Designing a minibinder against a bacterial four helix bundle protein

The target was a four helix bundle protein from bacteria, with this sequence: MAVRKLESLDAWRVAQELAYQAYVLTLEQGLAKHFALIDQVRRASLSVPANIAEGYALGTTLQFLRCLKLALGSTVELKSHLAVLRRLPIRLDSDVNAVITLSDRVARMIIGLIRSLGCRPR

The starting minibinder had this sequence: MSEKILRRLERFAELLEISVKFFEKLFKKKGEDEKTVKDFLSWFAEVFGKKAKKSLERELARAAS

Computed backbone of the complex, before any changes:
Amino acid sequence: MAVRKLESLDAWRVAQELAYQAYVLTLEQGLAKHFALIDQVRRASLSVPANIAEGYALGTTLQFLRCLKLALGSTVELKSHLAVLRRLPIRLDSDVNAVITLSDRVARMIIGLIRSLGCRPR
Amino acid sequence: MSEKILRRLERFAELLEISVKFFEKLFKKKGEDEKTVKDFLSWFAEVFGKKAKKSLERELARAAS
């Protein structure tokens, strides 16, 4: 399989940092009673690196592309939940905008991988 | 079992190990408390493990068909 290993590892590493940042954000006391939103943020954020890793482990370009598209979907879902979280009338010590910005970076990296693997670069 | 299934299991194990090391370094840099680190790593390993299990089950089902 012709997977661009270095680029995959970078996108996966940044996606893991995003998952960590999102998880720590859900520990905020102001969110404690918003358990459904907490669950949605945690699940979407971990799905991003997990989908990248699954695609890489399966070992074919087609499987990797499929999993990368799922990872992109999870990234967009996470951003939607973070947008809801940001609008809540709650006190947060954490920088939600920094996490949203990181999610945008991850999305751009995944899109770049999809283009690289699907079109070689166009 | 087939060589392809064993190779995929090995890749999942390798990626999990790399992830745990990455998070351990990140937690040390950020100075997170031990409870937060333990809870996050348990959650991550559970999610990652379930994904790997489902992926391998699909491969086994494909091999049996």
């Amino acid at each position: 399989m012709a997977v661009r290993k270095l680029e995959s590892l970078d996108a996966w590493r940044v996606a893991q940092e995003l998952a960590y940042q999102a998880y720590v954000l859900t520990l905020e006391q102001g969110l404690a009673k918003h358990f459904a939103l907490i669950d949605q943020v945690r699940r979407a954020s971990l799905s991003v690196p997990a989908n990248i890793a699954e695609g890489y482990a399966l070992g074919t370009t087609l499987q990797f592309l499929r999993c990368l598209k799922l990872a992109l979907g999870s990234t967009v879902e996470l951003k939607s939940h973070l947008a809801v979280l940001r609008r809540l009338p709650i006190r947060l010590d954490s920088d939600v905008n920094a996490v949203i910005t990181l999610s945008d970076r991850v999305a751009r990296m995944i899109i770049g991988l999809i283009r690289s693997l699907g079109c070689r670069p166009r | 079992m087939s060589e392809k299934i064993l190779r995929r299991l090995e890749r999942f194990a390798e990626l999990l190990e790399i992830s745990v090391k990455f998070f351990e370094k990140l937690f040390k840099k950020k100075g997170e408390d031990e409870k937060t680190v333990k809870d996050f790593l348990s959650w991550f390993a559970e999610v990652f493990g379930k994904k790997a299990k489902k992926s391998l089950e699909r491969e086994l089902a494909r091999a049996a068909s």

Every structure and outcome described here is a computed prediction, and none was measured in a lab.

The first trial applied Phe22→Ser/Trp43→Glu to the binder, and predicted binding was much weaker than for the starting design, which remained the reference. Phe22, on the binder's first helix, had rested against the target's Arg13, Gln16 and Glu17. Trp43, on its second helix, had covered the target's Tyr23, Arg42 and Leu46. The variant could not be placed on the target with confidence. Removing two large rings at once may have cost too much packing, but neither substitution could be blamed individually.

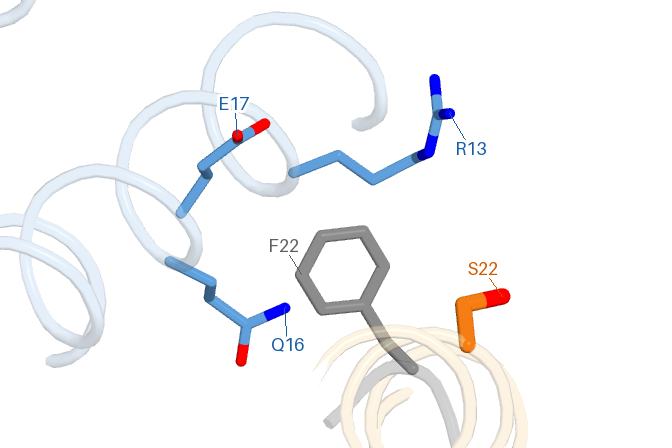
Phe22→Ser near the target's Arg13, Gln16 and Glu17, with the variant laid onto the earlier design's pose and, as in all close-ups, the old side chain gray, the new one orange and target residues blue. Only one of the repeated predictions is pictured each time, with dashes for its possible hydrogen bonds; the text counts only contacts that most of the models share.

Trial 2 made the first-helix substitution Phe23→Trp, which was expected to reduce affinity. Phenylalanine had touched both Gln16 and Tyr20 of the target, whereas tryptophan kept only Gln16. The binder's Leu26 and Lys30 also lost their hold on Tyr20, suggesting that the larger ring disturbed the packing around that tyrosine.

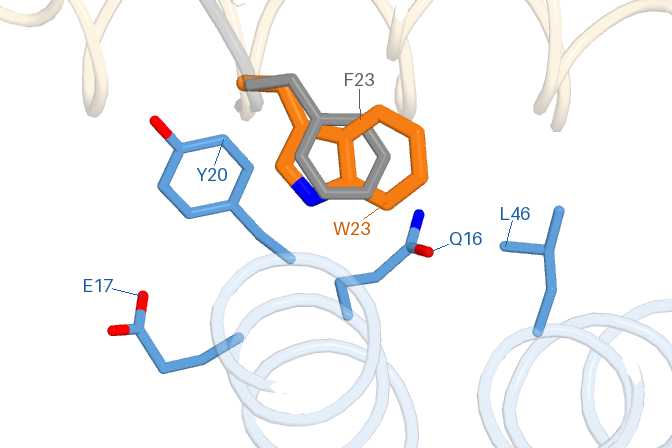
Phe23→Trp with the target's Gln16, Glu17, Tyr20 and Leu46.

Trial 3 introduced Ser19→His, also on the first helix, and predicted affinity was higher. Serine had lain against the target's Trp12 and hydrogen bonded to its Gln16. Histidine both packed against Trp12 and hydrogen bonded to it, while the binder's Phe22 gained contact with the same tryptophan. A polar ring plausibly suited this spot because it offered a flat surface along with hydrogen bonding. This design became the reference.

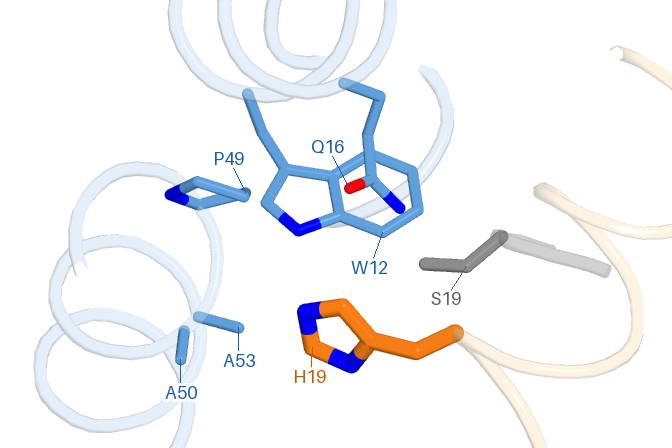
Ser19→His with the target's Trp12, Gln16, Pro49, Ala50 and Ala53.

In trial 4, Thr36→His on the second helix was predicted to be strongly deleterious. Threonine had only grazed the target's Leu27, and the variant had no reliable bound arrangement. The ring may have been too bulky, though so faint an original contact did little to explain the size of the loss.

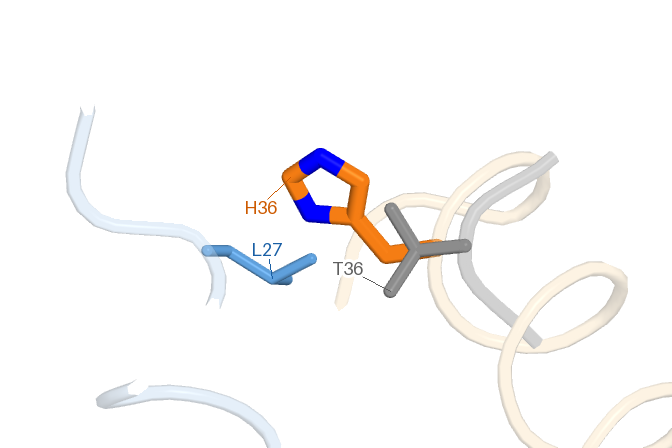
Thr36→His beside the target's Leu27.

Trial 5 combined Glu14→Arg/Phe27→Trp on the first helix, and predicted binding was far weaker. Glu14 had just brushed the target's Val3, while Phe27 had nestled against its Tyr20 and Tyr23. No dependable complex emerged, and this trial alone could not separate the charge reversal from the larger ring.

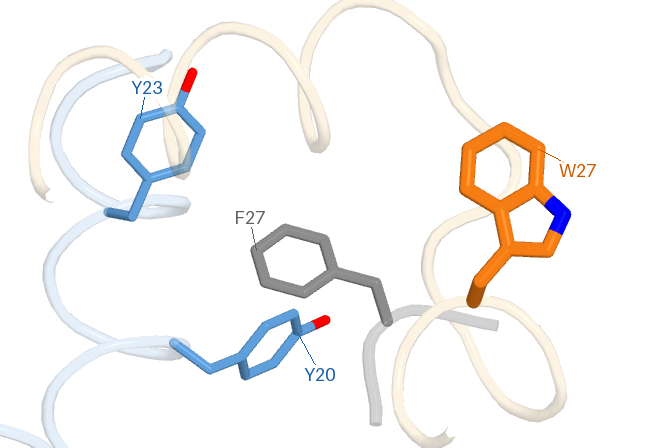
Phe27→Trp near the target's Tyr20 and Tyr23, with the variant laid onto the earlier design's pose.

Trial 6 tested Phe27→Trp by itself, and it was expected to reduce affinity sharply. Again the binder's placement was uncertain. The tryptophan was therefore enough to cause a large loss, perhaps because the space beside the target's two tyrosines fitted a phenyl ring but not an indole. The effect of Glu14→Arg remained unknown.

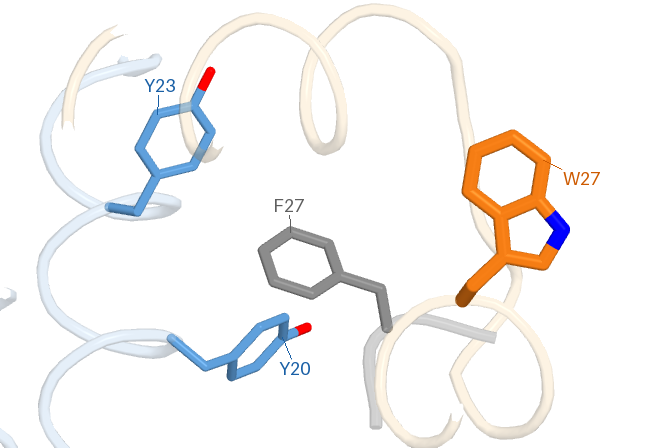
Phe27→Trp alone, laid onto the earlier design's pose beside the target's Tyr20 and Tyr23.

With Phe40→Lys in trial 7, predicted affinity was much lower. This second-helix phenylalanine had sat against the target's Tyr23 and Leu46, and the lysine variant gave no trustworthy complex. A charged amine was probably a poor match for that largely nonpolar patch, where it would shed water without an obvious acidic partner.

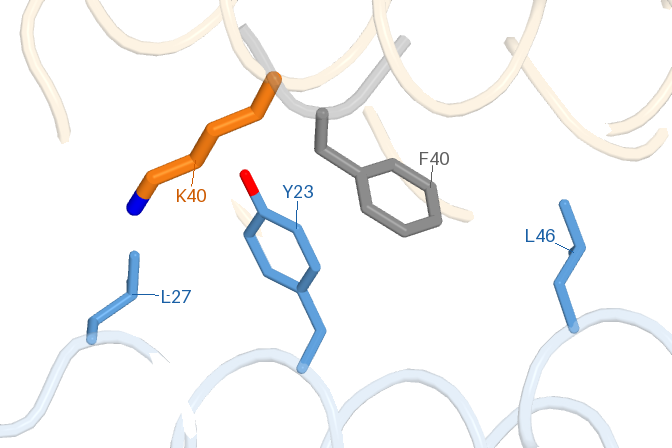
Phe40→Lys with the target's Tyr23, Leu27 and Leu46.

Trial 8 tried Leu26→Gln on the first helix, which was predicted to be deleterious. Leucine had leaned on the target's Tyr20, but glutamine left that ring and only skimmed the target's Glu17. Although the binder's Phe23 picked up contact with Tyr20, the polar amide apparently could not replace leucine's nonpolar packing.

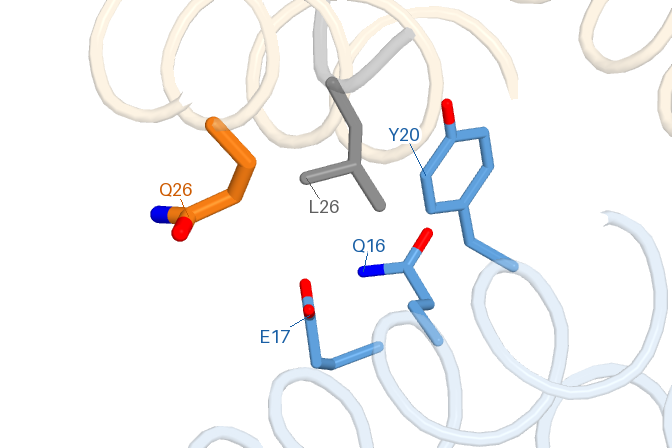
Leu26→Gln with the target's Gln16, Glu17 and Tyr20.

Trial 9 placed Glu32→Trp in the loop between the binder's helices, and predicted binding was weaker. Glutamate had packed against the target's Tyr20 and hydrogen bonded to it. Tryptophan did both and also reached the target's Tyr23 and Val24, but the binder's Phe27 lost contact with both tyrosines. The new ring seemed to have gained its surface at a neighbor's expense.

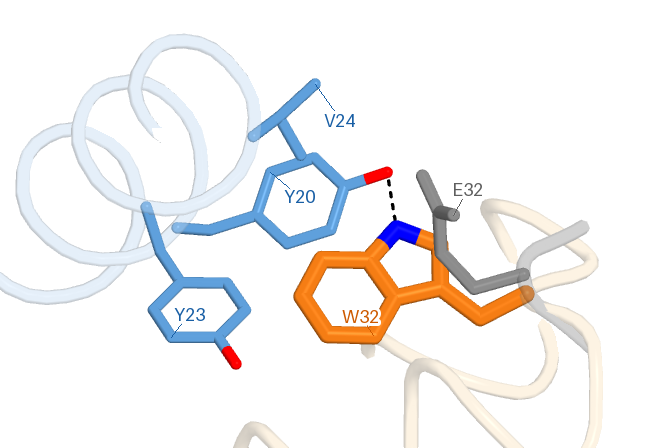
Glu32→Trp with the target's Tyr20, Tyr23 and Val24.

The substitution in trial 10, Phe44→Trp on the second helix, was expected to reduce affinity. Phenylalanine had packed against the target's Leu46, whereas tryptophan made only glancing contact with that residue and the target's Gln16. The binder's Phe27 and Phe48 also came away from the target's Tyr23 and Ala50, respectively. The extra bulk may have kept the helices from seating closely.

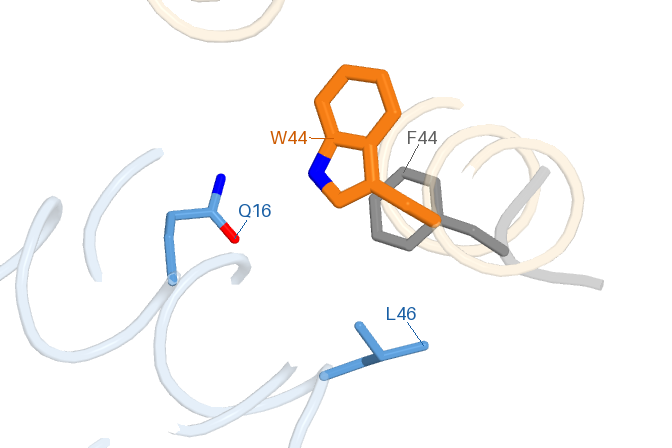
Phe44→Trp with the target's Gln16 and Leu46.

For Lys30→Tyr in trial 11, predicted affinity was far lower. Lysine, near the end of the first helix, had formed a salt bridge with the target's Glu17 and lain along its Tyr20. Tyrosine touched both and hydrogen bonded to the target's Glu17 and Gln21, yet it could not supply a positive charge. The missing salt bridge, together with the binder's Phe27 slipping off the target's Tyr23, may have contributed, although the contacts did not fully explain so large a drop.

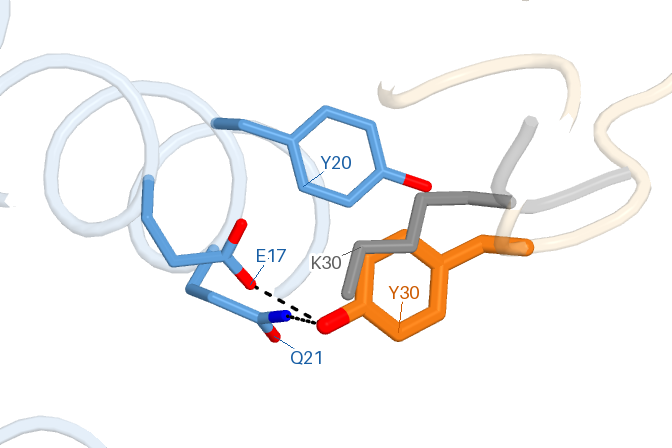
Lys30→Tyr with the target's Glu17, Tyr20 and Gln21.

Trial 12 paired Phe40→Tyr/Ser55→Ala on the second helix, and the combination was predicted to be neutral. Tyrosine preserved the packing against the target's Tyr23 and Leu46, while alanine gave up serine's faint contact with the target's Glu54. Elsewhere, the binder's Glu46 gained a salt bridge to the target's Arg43, and its Trp43 left the target's Leu46 and met Asp39. An aromatic ring at position 40 appeared to be tolerated in this pairing, and the reference was unchanged.

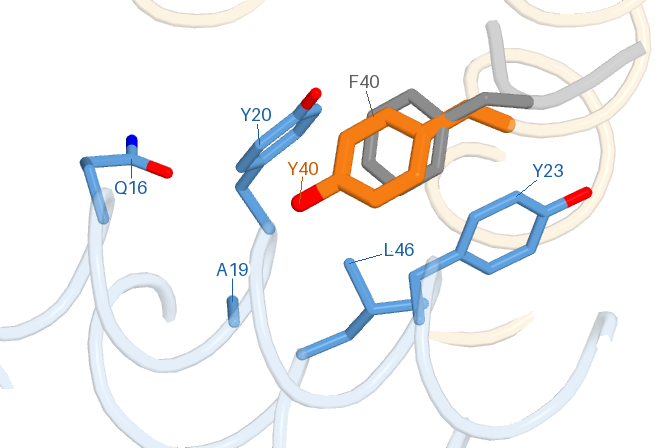
Phe40→Tyr with the target's Gln16, Ala19, Tyr20, Tyr23 and Leu46.

In trial 13, Phe22→Leu was expected to reduce affinity greatly. In the reference, the phenylalanine spanned the target's Trp12, Arg13 and Gln16, and with leucine there was no convincing bound structure. Branched leucine may have fitted this partly polar surface poorly, but there were no reliable new contacts to confirm that.

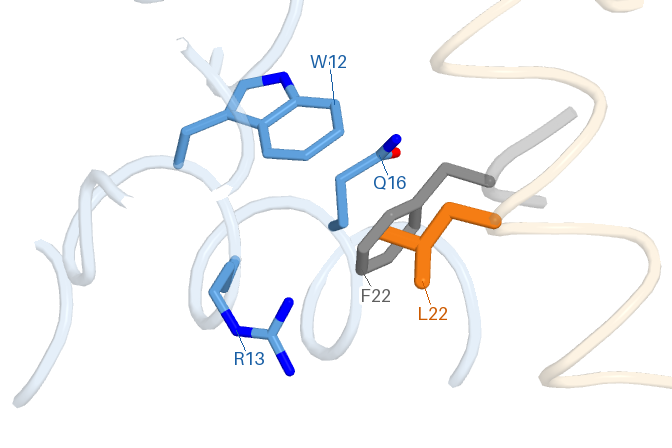
Phe22→Leu with the target's Trp12, Arg13 and Gln16.

Trial 14 joined Leu15→Val/Lys50→Arg, one on each helix, and predicted binding was stronger. Leucine had touched the target's Ala53 and Ala57, while valine touched Ala53 and Tyr56. The binder's Phe12 gained contact with the target's Ala57, His19 added a hydrogen bond to the target's Gln16, and Phe40 reached the target's Ala19. Lys50 had made no lasting contact, and its replacement sat near the target's Arg43, a like charge that offered no obvious benefit. The smaller valine may have let the helix settle closer, but neither substitution was tested alone. Both were carried into the new reference.

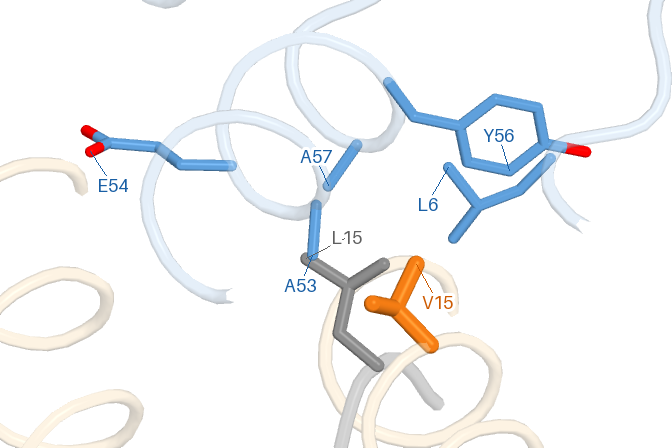
Leu15→Val with the target's Leu6, Ala53, Glu54, Tyr56 and Ala57.

Trial 15 made Leu26→Ile, and predicted affinity was lower. Isoleucine kept the contact with the target's Tyr20 and added its Gln16. However, the binder's His19 lost its hydrogen bond to Gln16, and Phe40 and Phe48 lost the target's Ala19 and Ala53, respectively. Taken with the glutamine result, this suggested that leucine's shape mattered as well as its nonpolar character.

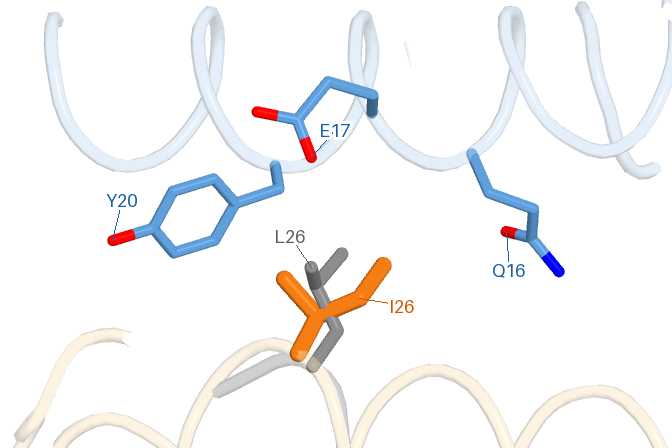
Leu26→Ile with the target's Gln16, Glu17 and Tyr20.

Glu32→Gln, in trial 16, was predicted to be deleterious. Glutamine retained both the packing and the hydrogen bond with the target's Tyr20, while the binder's Phe40, Trp43 and Phe48 lost contact with the target's Ala19, Asp39 and Ala53, respectively. A charged carboxylate may accept the tyrosine's hydrogen bond better than a neutral amide does, though the local contacts showed no difference.

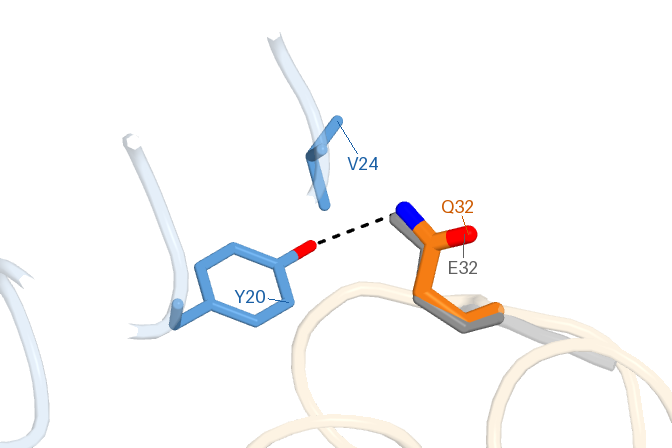
Glu32→Gln with the target's Tyr20 and Val24.

Trial 17 tested Phe40→Leu, and predicted binding was weaker. Leucine still met the target's Tyr23 and Leu46 but no longer reached its Ala19, and the binder's Phe48 lost the target's Ala53. Alongside the lysine and tyrosine variants, this suggested that the patch was best filled by an aromatic ring.

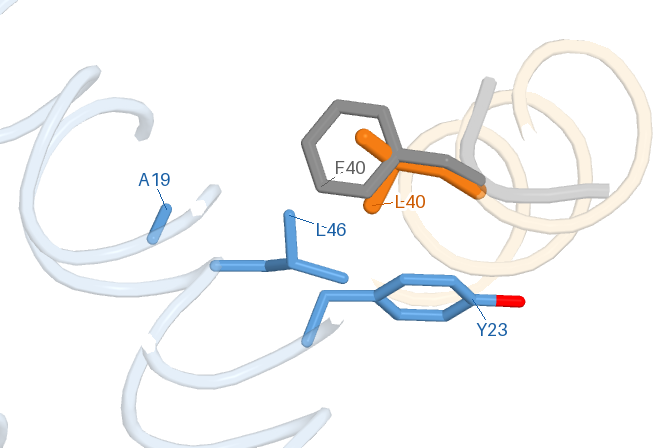
Phe40→Leu with the target's Ala19, Tyr23 and Leu46.

Trial 18 applied Phe22→Ser on its own, and it was expected to enhance affinity. Serine exchanged the ring's packing against the target's Trp12 and Gln16 for a hydrogen bond to Gln16, which the binder's His19 gave up. The binder's Phe23 also reached the target's Ala19, and Val47 met the target's Arg43. A small hydroxyl may have satisfied the glutamine while letting neighbors approach, something leucine could not offer. The result also cast suspicion on Trp43→Glu in the first trial, although the background had changed since then. This variant became the reference.

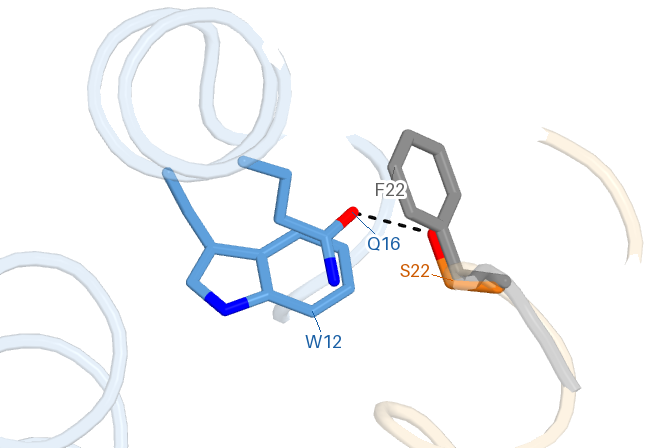
Phe22→Ser with the target's Trp12 and Gln16.

In trial 19, Glu32→Ala gave lower predicted affinity. Alanine was too short to keep either the packing or the hydrogen bond with the target's Tyr20, and the binder's Phe44 lost contact with the target's Ala50. Since tryptophan and glutamine had also fallen short, glutamate's combination of reach and charge seemed to suit this loop position.

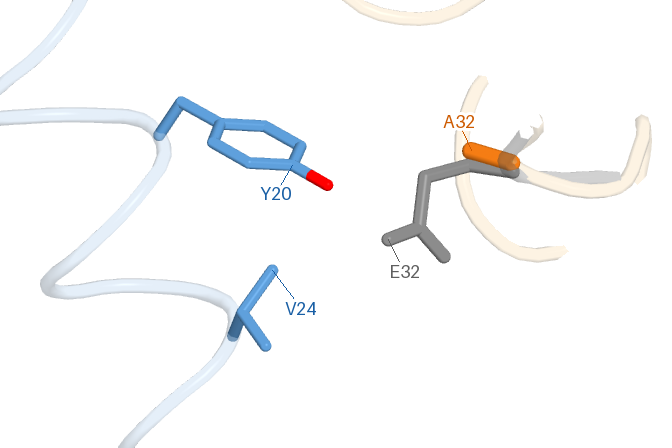
Glu32→Ala with the target's Tyr20 and Val24.

The best design overall came from trial 18 and carried Leu15→Val/Ser19→His/Phe22→Ser/Lys50→Arg. Its interface was modelled with confidence, and its predicted binding was much stronger than that of the starting design.

Its sequence was: MSEKILRRLERFAEVLEIHVKSFEKLFKKKGEDEKTVKDFLSWFAEVFGRKAKKSLERELARAAS

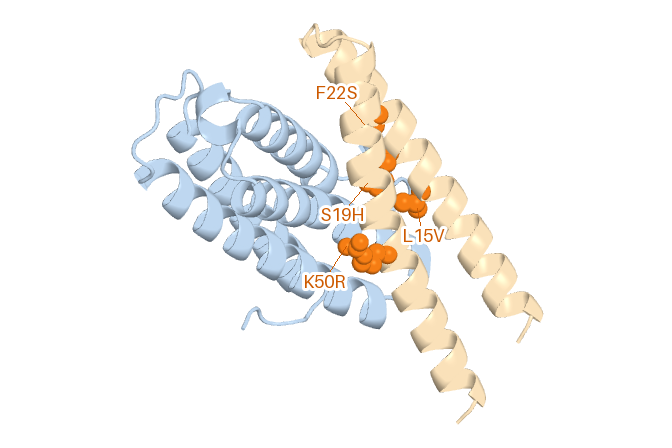
The final complex, with the target pale blue, the binder pale orange and the side chains that differ from the start as orange spheres.

For this target, the predictions favor small or polar residues where the binder's first helix passes the target's Trp12 and Gln16: histidine at 19 to pack and hydrogen bond with the tryptophan, and, in that setting, serine at 22 to hydrogen bond with the glutamine. Valine at 15, facing the target's Ala53 and Ala57, was favored only as tested, together with arginine at 50.

Around the target's Tyr20, they favor keeping the binder's Leu26 and Phe27 for packing, with Phe23 alongside, Glu32 for its hydrogen bond and Lys30 for its salt bridge to the target's Glu17. The target's Ala19, Tyr23, Leu46 and Ala50 form a patch best met by aromatic rings at binder positions 40 and 44. The binder's Trp43, against the target's Asp39, Arg42 and Arg43, is probably worth keeping too, though it was never changed alone.

The predictions argue against tryptophan at binder positions 23, 27, 32 and 44, histidine at 36, leucine at 22, tyrosine at 30, and lysine or leucine at 40. Even the conservative changes to isoleucine at 26 and glutamine at 32 were disfavored. Throughout, a side chain that touched more of the target was no gain when it appeared to unseat its neighbors.